Biochemist: The target is a bacterial HicB-like antitoxin domain-containing protein: MKKYLVVIEKTATGYSAYSPDLEGCIATGKTRDEVEREMQEAIEFHLEGIARNGDPIPEPRTYSRYVEIPLG

The starting nanobody, numbered sequentially along its chain, is: QVQLVESGGGLVQPGGSLRLSCAASGFILHEYLMTWVRQAPGKGPEWIATIFVSGYPQYADSTKGRFTISRDNAKNTLYLQMTSLKPEDTALYYCAREEGYSHYAGSGAYRGPGTQVTVSS

A model of the two together, with the target as the first chain:
């Protein structure tokens, strides 16, 4: 089971999501729970499309970390 | 009344450059995912590039390295800078505001009418 990093951003109407490893794979949703579900489906669909075209499945290459900064 | 109006298309020789503009009204452009899509005669729509709220861009392989997506928040305008143009870049180019429950970049509910780019000697 592969793990792709998902980045979620707040938008004017809710949230959007992308993965740095999967170009063109996006989702939007009104809530964080919704966009996470939509992104799961978007990634699955995106990878099926890549495989159907006979292209190699992109390997997950990104991760994220929060860094604490003592600035007030 | 959300509107998107593209401009900057035209006839250009191979190797040339164009900058497309997409003027947005009725919403604040940098608060949404914005996408460029093109459609050549007899072909389906092709995703070109997306810019995220943070400013992070993604590009299709077919145009990577030649096209650059950007925006000017003060002018509420999206741009596509195109260089090293080829005849196969001939298409109707349009911008779209991504929204709804889309699984494809460029399938958003709001798009402009497009601007024609023709690359021919």
């Amino acid at each position: 089971m592969k793990k792709y990093l998902v980045v979620i951003e707040k938008t004017a109407t809710g949230y959007s999501a992308y993965s740095p490893d999967l170009e063109g794979c996006i989702a939007t949703g009104k809530t964080r729970d919704e966009v996470e579900r939509e992104m799961q489906e978007a990634i699955e669909f995106h990878l099926e499309g890549i495989a159907r075209n006979g292209d190699p499945i992109p390997e997950p290459r990104t991760y994220s970390r929060y860094v604490e900064i003592p600035l007030g | 009344q959300v509107q998107l109006v593209e401009s900057g298309g035209g006839l250009v020789q191979p190797g040339g450059s164009l900058r497309l503009s997409c003027a947005a009204s009725g919403f604040i452009l940098h608060e949404y995912l914005m996408t460029w899509v093109r459609q050549a005669p007899g072909k389906g729509p092709e995703w070109i590039a997306t810019i995220f709220v943070s400013g992070y861009p993604q590009y299709a392989d077919s145009t990577k390295g030649r096209f650059t997506i950007s925006r000017d928040n003060a002018k509420n305008t999206l741009y596509l800078q195109m260089t090293s143009l080829k005849p196969e870049d001939t298409a109707l180019y349009y911008c779209a505001r991504e929204e709804g429950y889309s699984h494809y970049a460029g399938s958003g509910a709001y798009r402009g009418p497009g601007t024609q780019v023709t690359v021919s000697s």

Structural biologist: All the structures and binding effects we discuss are predictions, not measurements.

Biochemist: What happens with S54H and Q58D in the binder's CDR2?

Structural biologist: S54 hydrogen-bonds to target E9, while Q58 bonds to the target backbone at S19 and G24 and rests against E23. Predicted binding is reduced, so the start remains the baseline. No reliable pose emerges, though aspartate may be too short for those bonds and repelled by target E23.

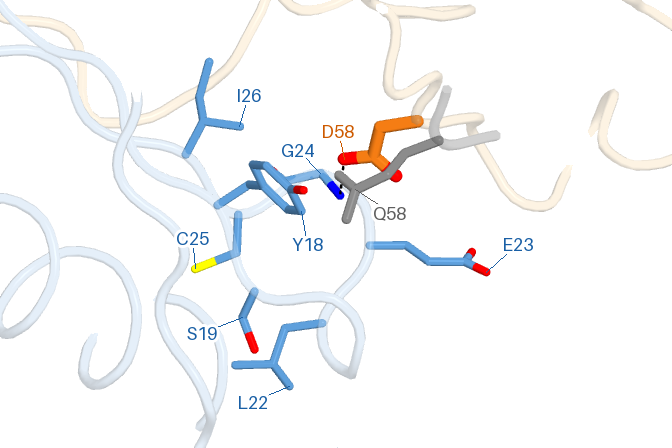
Q58D near target S19, E23 and G24, with the old side chain gray, the new one orange and target residues blue. In every panel, a dashed line is a polar contact in that particular model; only those that persist from model to model count as bonds in the text.

Biochemist: And Y59T with Y101W?

Structural biologist: Y59 grazes target E23; Y101, in CDR3, contacts target E34 and E38, hydrogen-bonding to E34. Predicted binding is essentially unchanged, and neither change is kept. T59 still grazes E23 and W101 retains only E38, suggesting the E34 bond is dispensable.

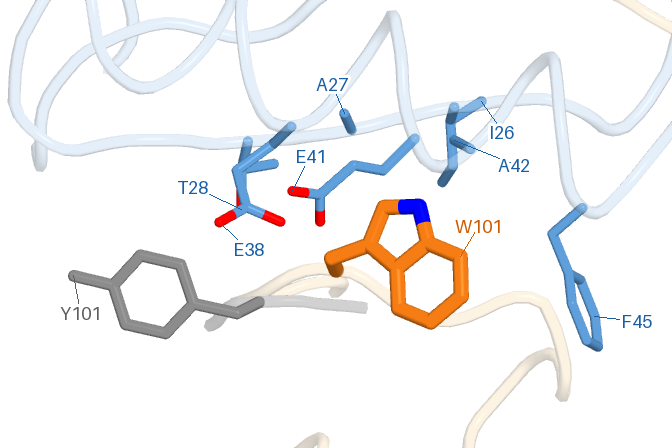
Y101W with target E38, E41 and F45.

Biochemist: What about E31R in CDR1?

Structural biologist: E31 makes a backbone-to-backbone hydrogen bond with target A12. The design ranks about level, and the baseline stays. Arginine preserves that bond, which probably explains why reversing the charge matters little.

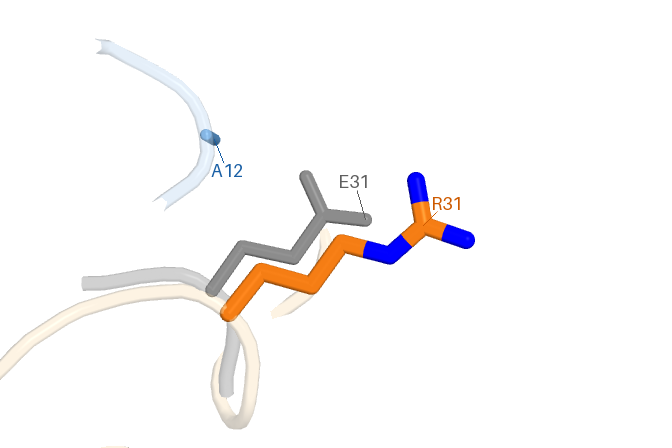
E31R beside target A12.

Biochemist: How do V53I and S54R fare?

Structural biologist: Both original residues bond to target E9 through their backbones, and serine adds another hydrogen bond. Computed binding goes down. There is no dependable pose to inspect, but the larger side chains may crowd this close approach.

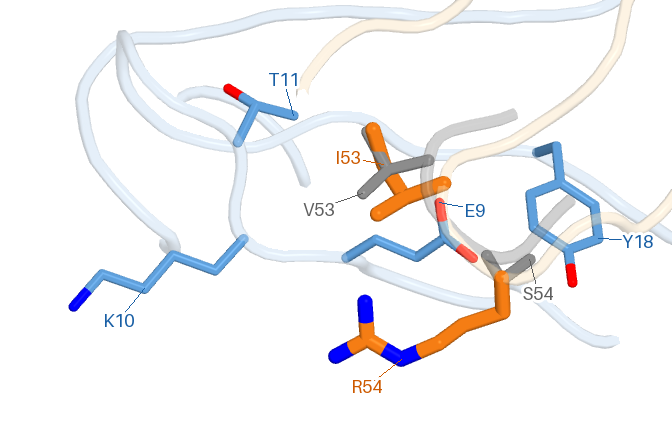
V53I and S54R near target E9 and T11.

Biochemist: And Q58F, Y59K and A105Y together?

Structural biologist: Q58 bonds to target S19 and G24, Y59 brushes target E23, and A105 lies against target I26. This design ranks lower. Its pose is uncertain; phenylalanine cannot make glutamine's side-chain bonds, but any of the three could be responsible.

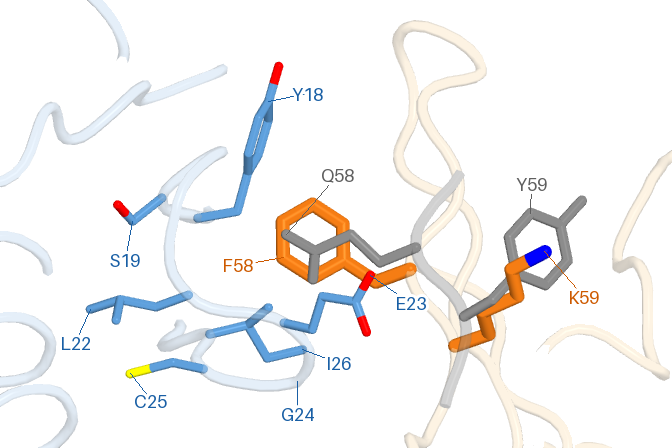
Q58F and Y59K near target S19, E23 and G24.

Biochemist: What do E99D and G106T do in CDR3?

Structural biologist: E99 only skims target T28, and G106 has no lasting contact. Predicted binding is improved, making this the baseline. Neither new residue steadily touches the target. Elsewhere, binder E98 trades target I26 for T28 and a hydrogen bond to T13, binder F52 replaces L33 against target S16, and binder G100 loses its bond to target T28. The benefit may come indirectly from reshaping the loop.

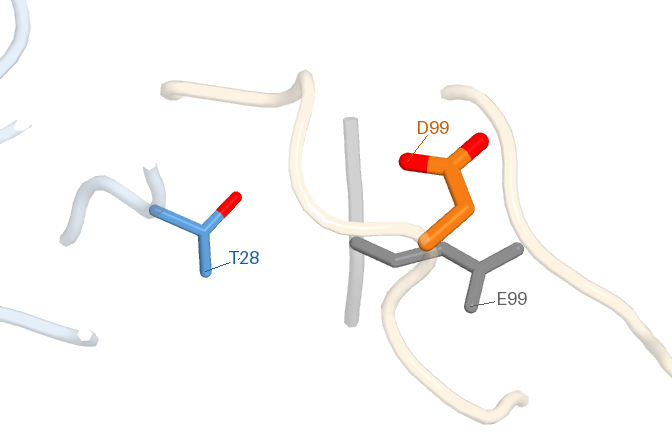
E99D near target T28.

Biochemist: What about S54H with R97P?

Structural biologist: S54 bonds to target E9, while R97 hardly reaches target T13. Predicted binding is far weaker. Without a trustworthy pose, I can only infer that histidine disturbs the E9 bonds or proline distorts the base of CDR3.

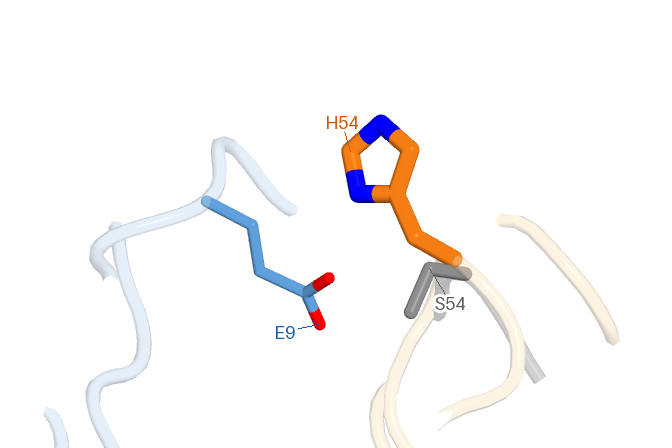
S54H beside target E9.

Biochemist: And L33T in CDR1?

Structural biologist: L33 now lightly touches target S16, I26 and T28. Computed binding holds about steady, so leucine stays. Threonine hydrogen-bonds to S16, perhaps offset by binder F52, V53 and E98 losing contacts with target S16, T11 and T13, respectively.

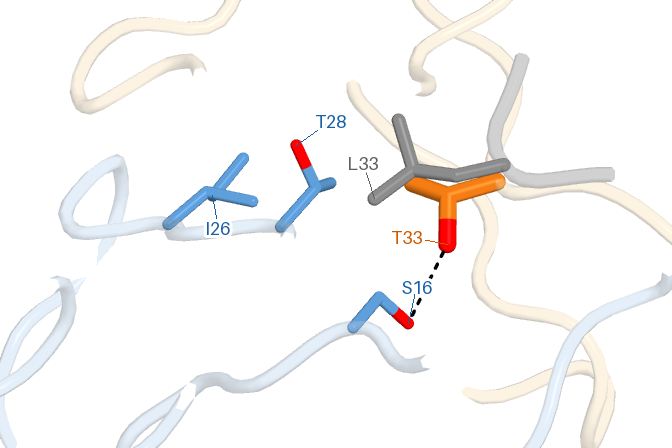
L33T with target S16, I26 and T28.

Biochemist: How about Y56W and H103L?

Structural biologist: Y56 rests on target Y18; H103 contacts target A27 and hydrogen-bonds to E38. The pair is predicted to weaken binding. W56 keeps Y18 and adds target P20, but L103 moves to target I26, and CDR3 loses contacts with target T28 and F45. Those losses may outweigh the added packing.

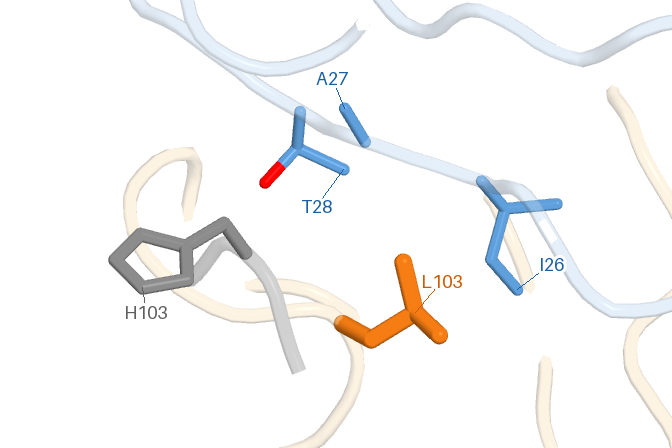
H103L near target I26, A27 and T28, with the old binder laid onto the new pose.

Biochemist: What does E98D do alone?

Structural biologist: E98 hydrogen-bonds to target T13 and leans on T28. The design ranks higher and becomes the baseline. Aspartate keeps only the T13 bond, and binder Y104 leaves target F45. The shorter acid may fit more comfortably, though the contacts don't explain the gain.

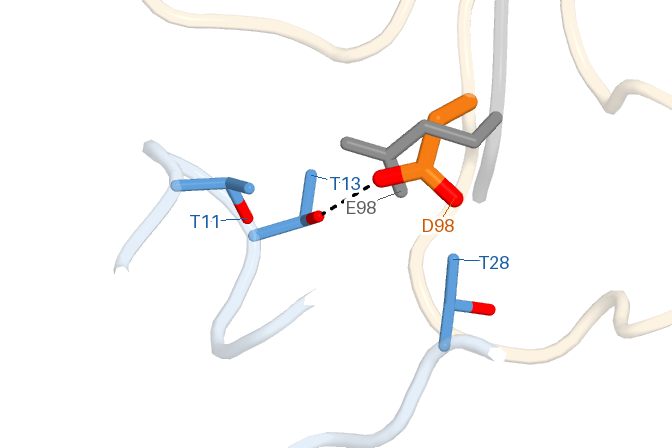
E98D with target T13 and T28.

Biochemist: And G100Y, S102T and Y104R?

Structural biologist: G100 has glancing contacts around target T28, S102 bonds to T28 through its backbone, and Y104 has no stable partner. Computed binding goes up, and all three carry forward. Y100 covers target I26 through T28 and hydrogen-bonds to T28, T102 grazes I26, and R104 forms salt bridges with target E38 and E41. A positive charge plausibly suits that acidic helix, but no single change can take the credit.

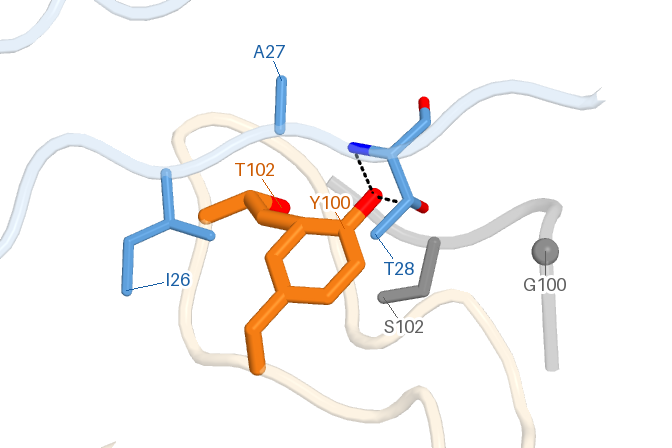
G100Y and S102T near target I26 through T28, with the old binder laid onto the new pose.

Biochemist: What about S54Y with P57K?

Structural biologist: S54 holds target E9 by hydrogen bonds, and P57 just brushes target E23. Predicted binding is sharply reduced. Tyrosine lies against E9 without those bonds, while lysine remains peripheral. Losing the bonds is the likelier cause, consistent with the other designs that replace S54.

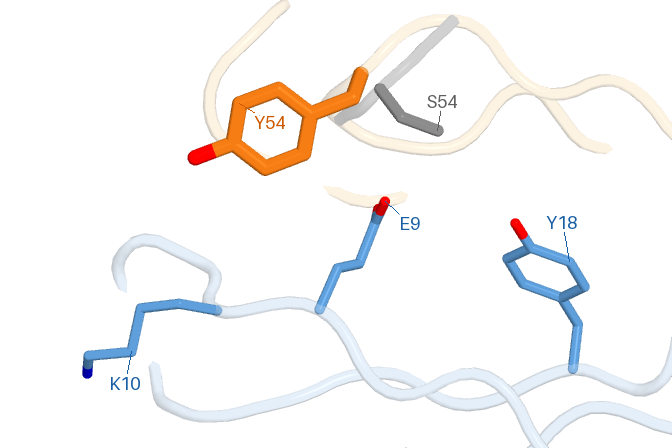
S54Y near target E9, K10 and Y18.

Biochemist: And Q58N with Y59K?

Structural biologist: Q58 bonds to the target backbone at S19 and G24, and Y59 now does so at E23. Predicted binding is weaker. Asparagine keeps the G24 bond but misses S19, lysine loses the E23 bond, and binder K64 loses its salt bridge to E23. Glutamine's extra reach may matter, although the pair doesn't isolate it.

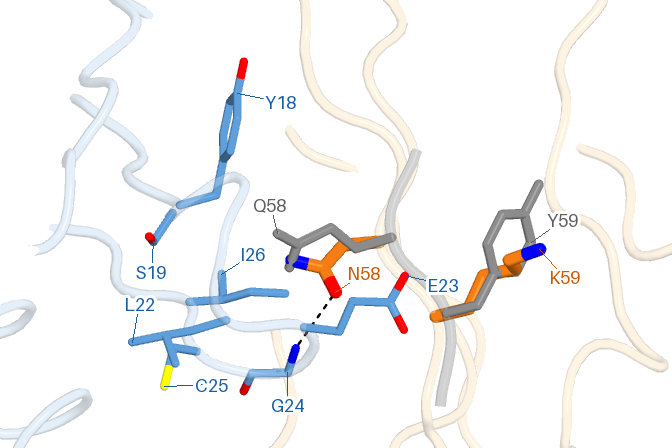
Q58N and Y59K with target S19, E23 and G24.

Biochemist: How do F52Y and R104D compare with the baseline?

Structural biologist: F52 sits against target S16, Y18 and I26, while R104 pairs with target E38 and E41. This design ranks far lower. Y52 loses S16, and D104 has no steady contact. The acidic helix probably repels aspartate, and tyrosine's hydroxyl may also suit the largely hydrophobic patch poorly.

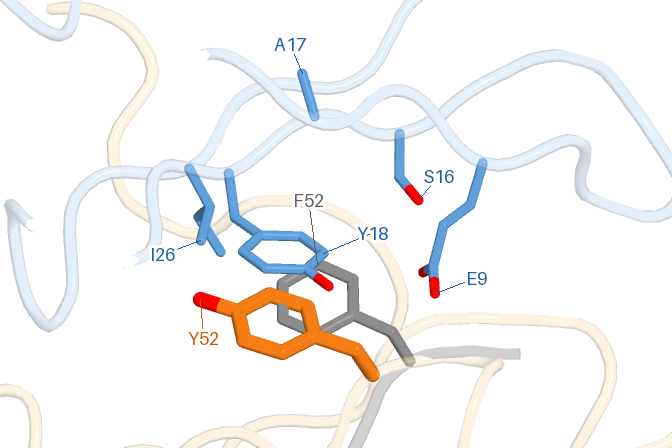
F52Y among target S16, Y18 and I26.

Biochemist: What happens with Y100S?

Structural biologist: Y100 spans target I26, A27 and T28, with hydrogen bonds to T28. Predicted binding is stronger, so serine joins the baseline. It touches only I26, while binder T102 gains target G24. A smaller residue may let the loop settle; tyrosine's extensive contacts are evidently unnecessary.

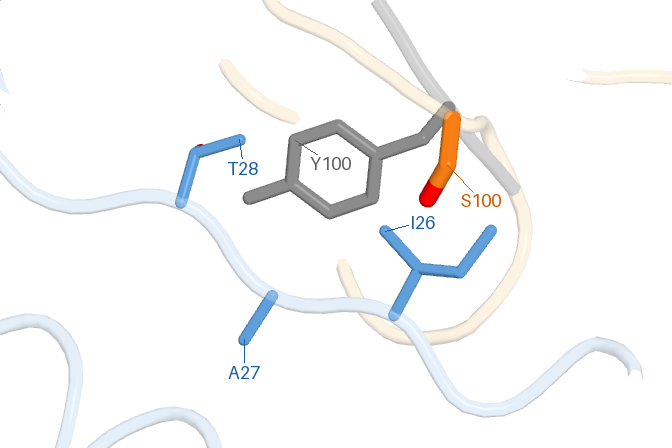
Y100S beside target I26, A27 and T28.

Biochemist: And S100L?

Structural biologist: S100 rests against target I26. Computed binding goes down steeply. Leucine also reaches target A27 and T28, but binder T102 loses target G24. As with tyrosine, bulk here may hold the neighboring loop away.

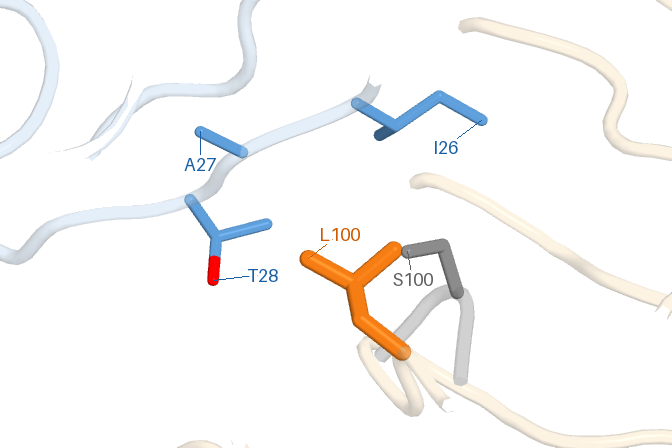
S100L beside target I26, A27 and T28.

Biochemist: What about D98H?

Structural biologist: D98 hydrogen-bonds to target T13. The change is predicted to weaken binding greatly. Histidine abandons T13 for target I26, which loses its contacts with binder W47 and T50. The ring may both sacrifice a useful bond and disrupt nearby packing.

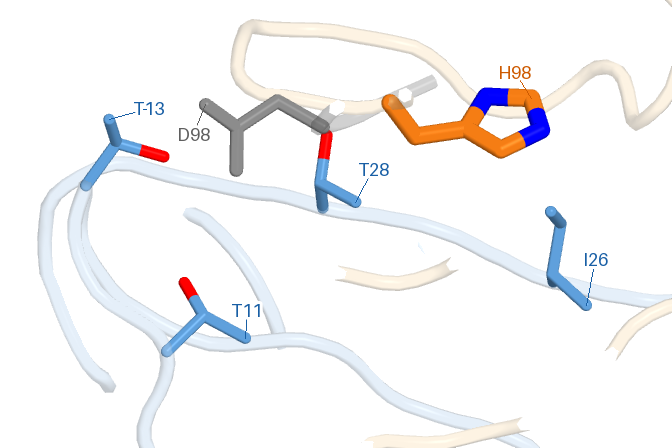
D98H with target T13, I26 and T28.

Biochemist: Which design ranks highest overall?

Structural biologist: The one carrying E98D, E99D, G100S, S102T, Y104R and G106T, all in CDR3. Its predicted binding is far stronger than the start's, with a confidently modelled interface: QVQLVESGGGLVQPGGSLRLSCAASGFILHEYLMTWVRQAPGKGPEWIATIFVSGYPQYADSTKGRFTISRDNAKNTLYLQMTSLKPEDTALYYCARDDSYTHRATSGAYRGPGTQVTVSS

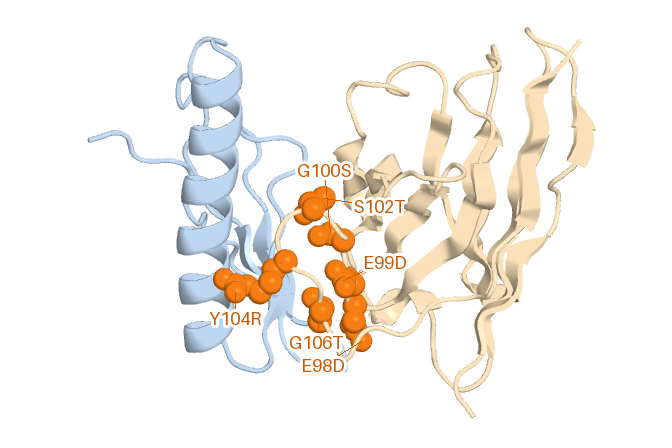
The final complex, with the target pale blue, the binder pale orange and side chains that differ from the start as orange spheres.

Biochemist: So what does this target want from a binder?

Structural biologist: The predictions favor preserving CDR2: small S54 and the V53 backbone bonding to target E9, aromatic F52 and Y56 against target Y18, and the long amide of Q58 reaching target S19 and G24. Binder Y59 and K64 hold target E23, while binder W47, T50 and F52 surround target I26.

In CDR3, they favor a short acid at 98 for target T13, a small side chain at 100, and probably H103 and a positive residue at 104 against the target's acidic helix. They argue against bulk at 54, histidine at 98, leucine at 100 and acids at 58 or 104, although the evidence for 54, 58, 103 and 104 comes only from combined changes.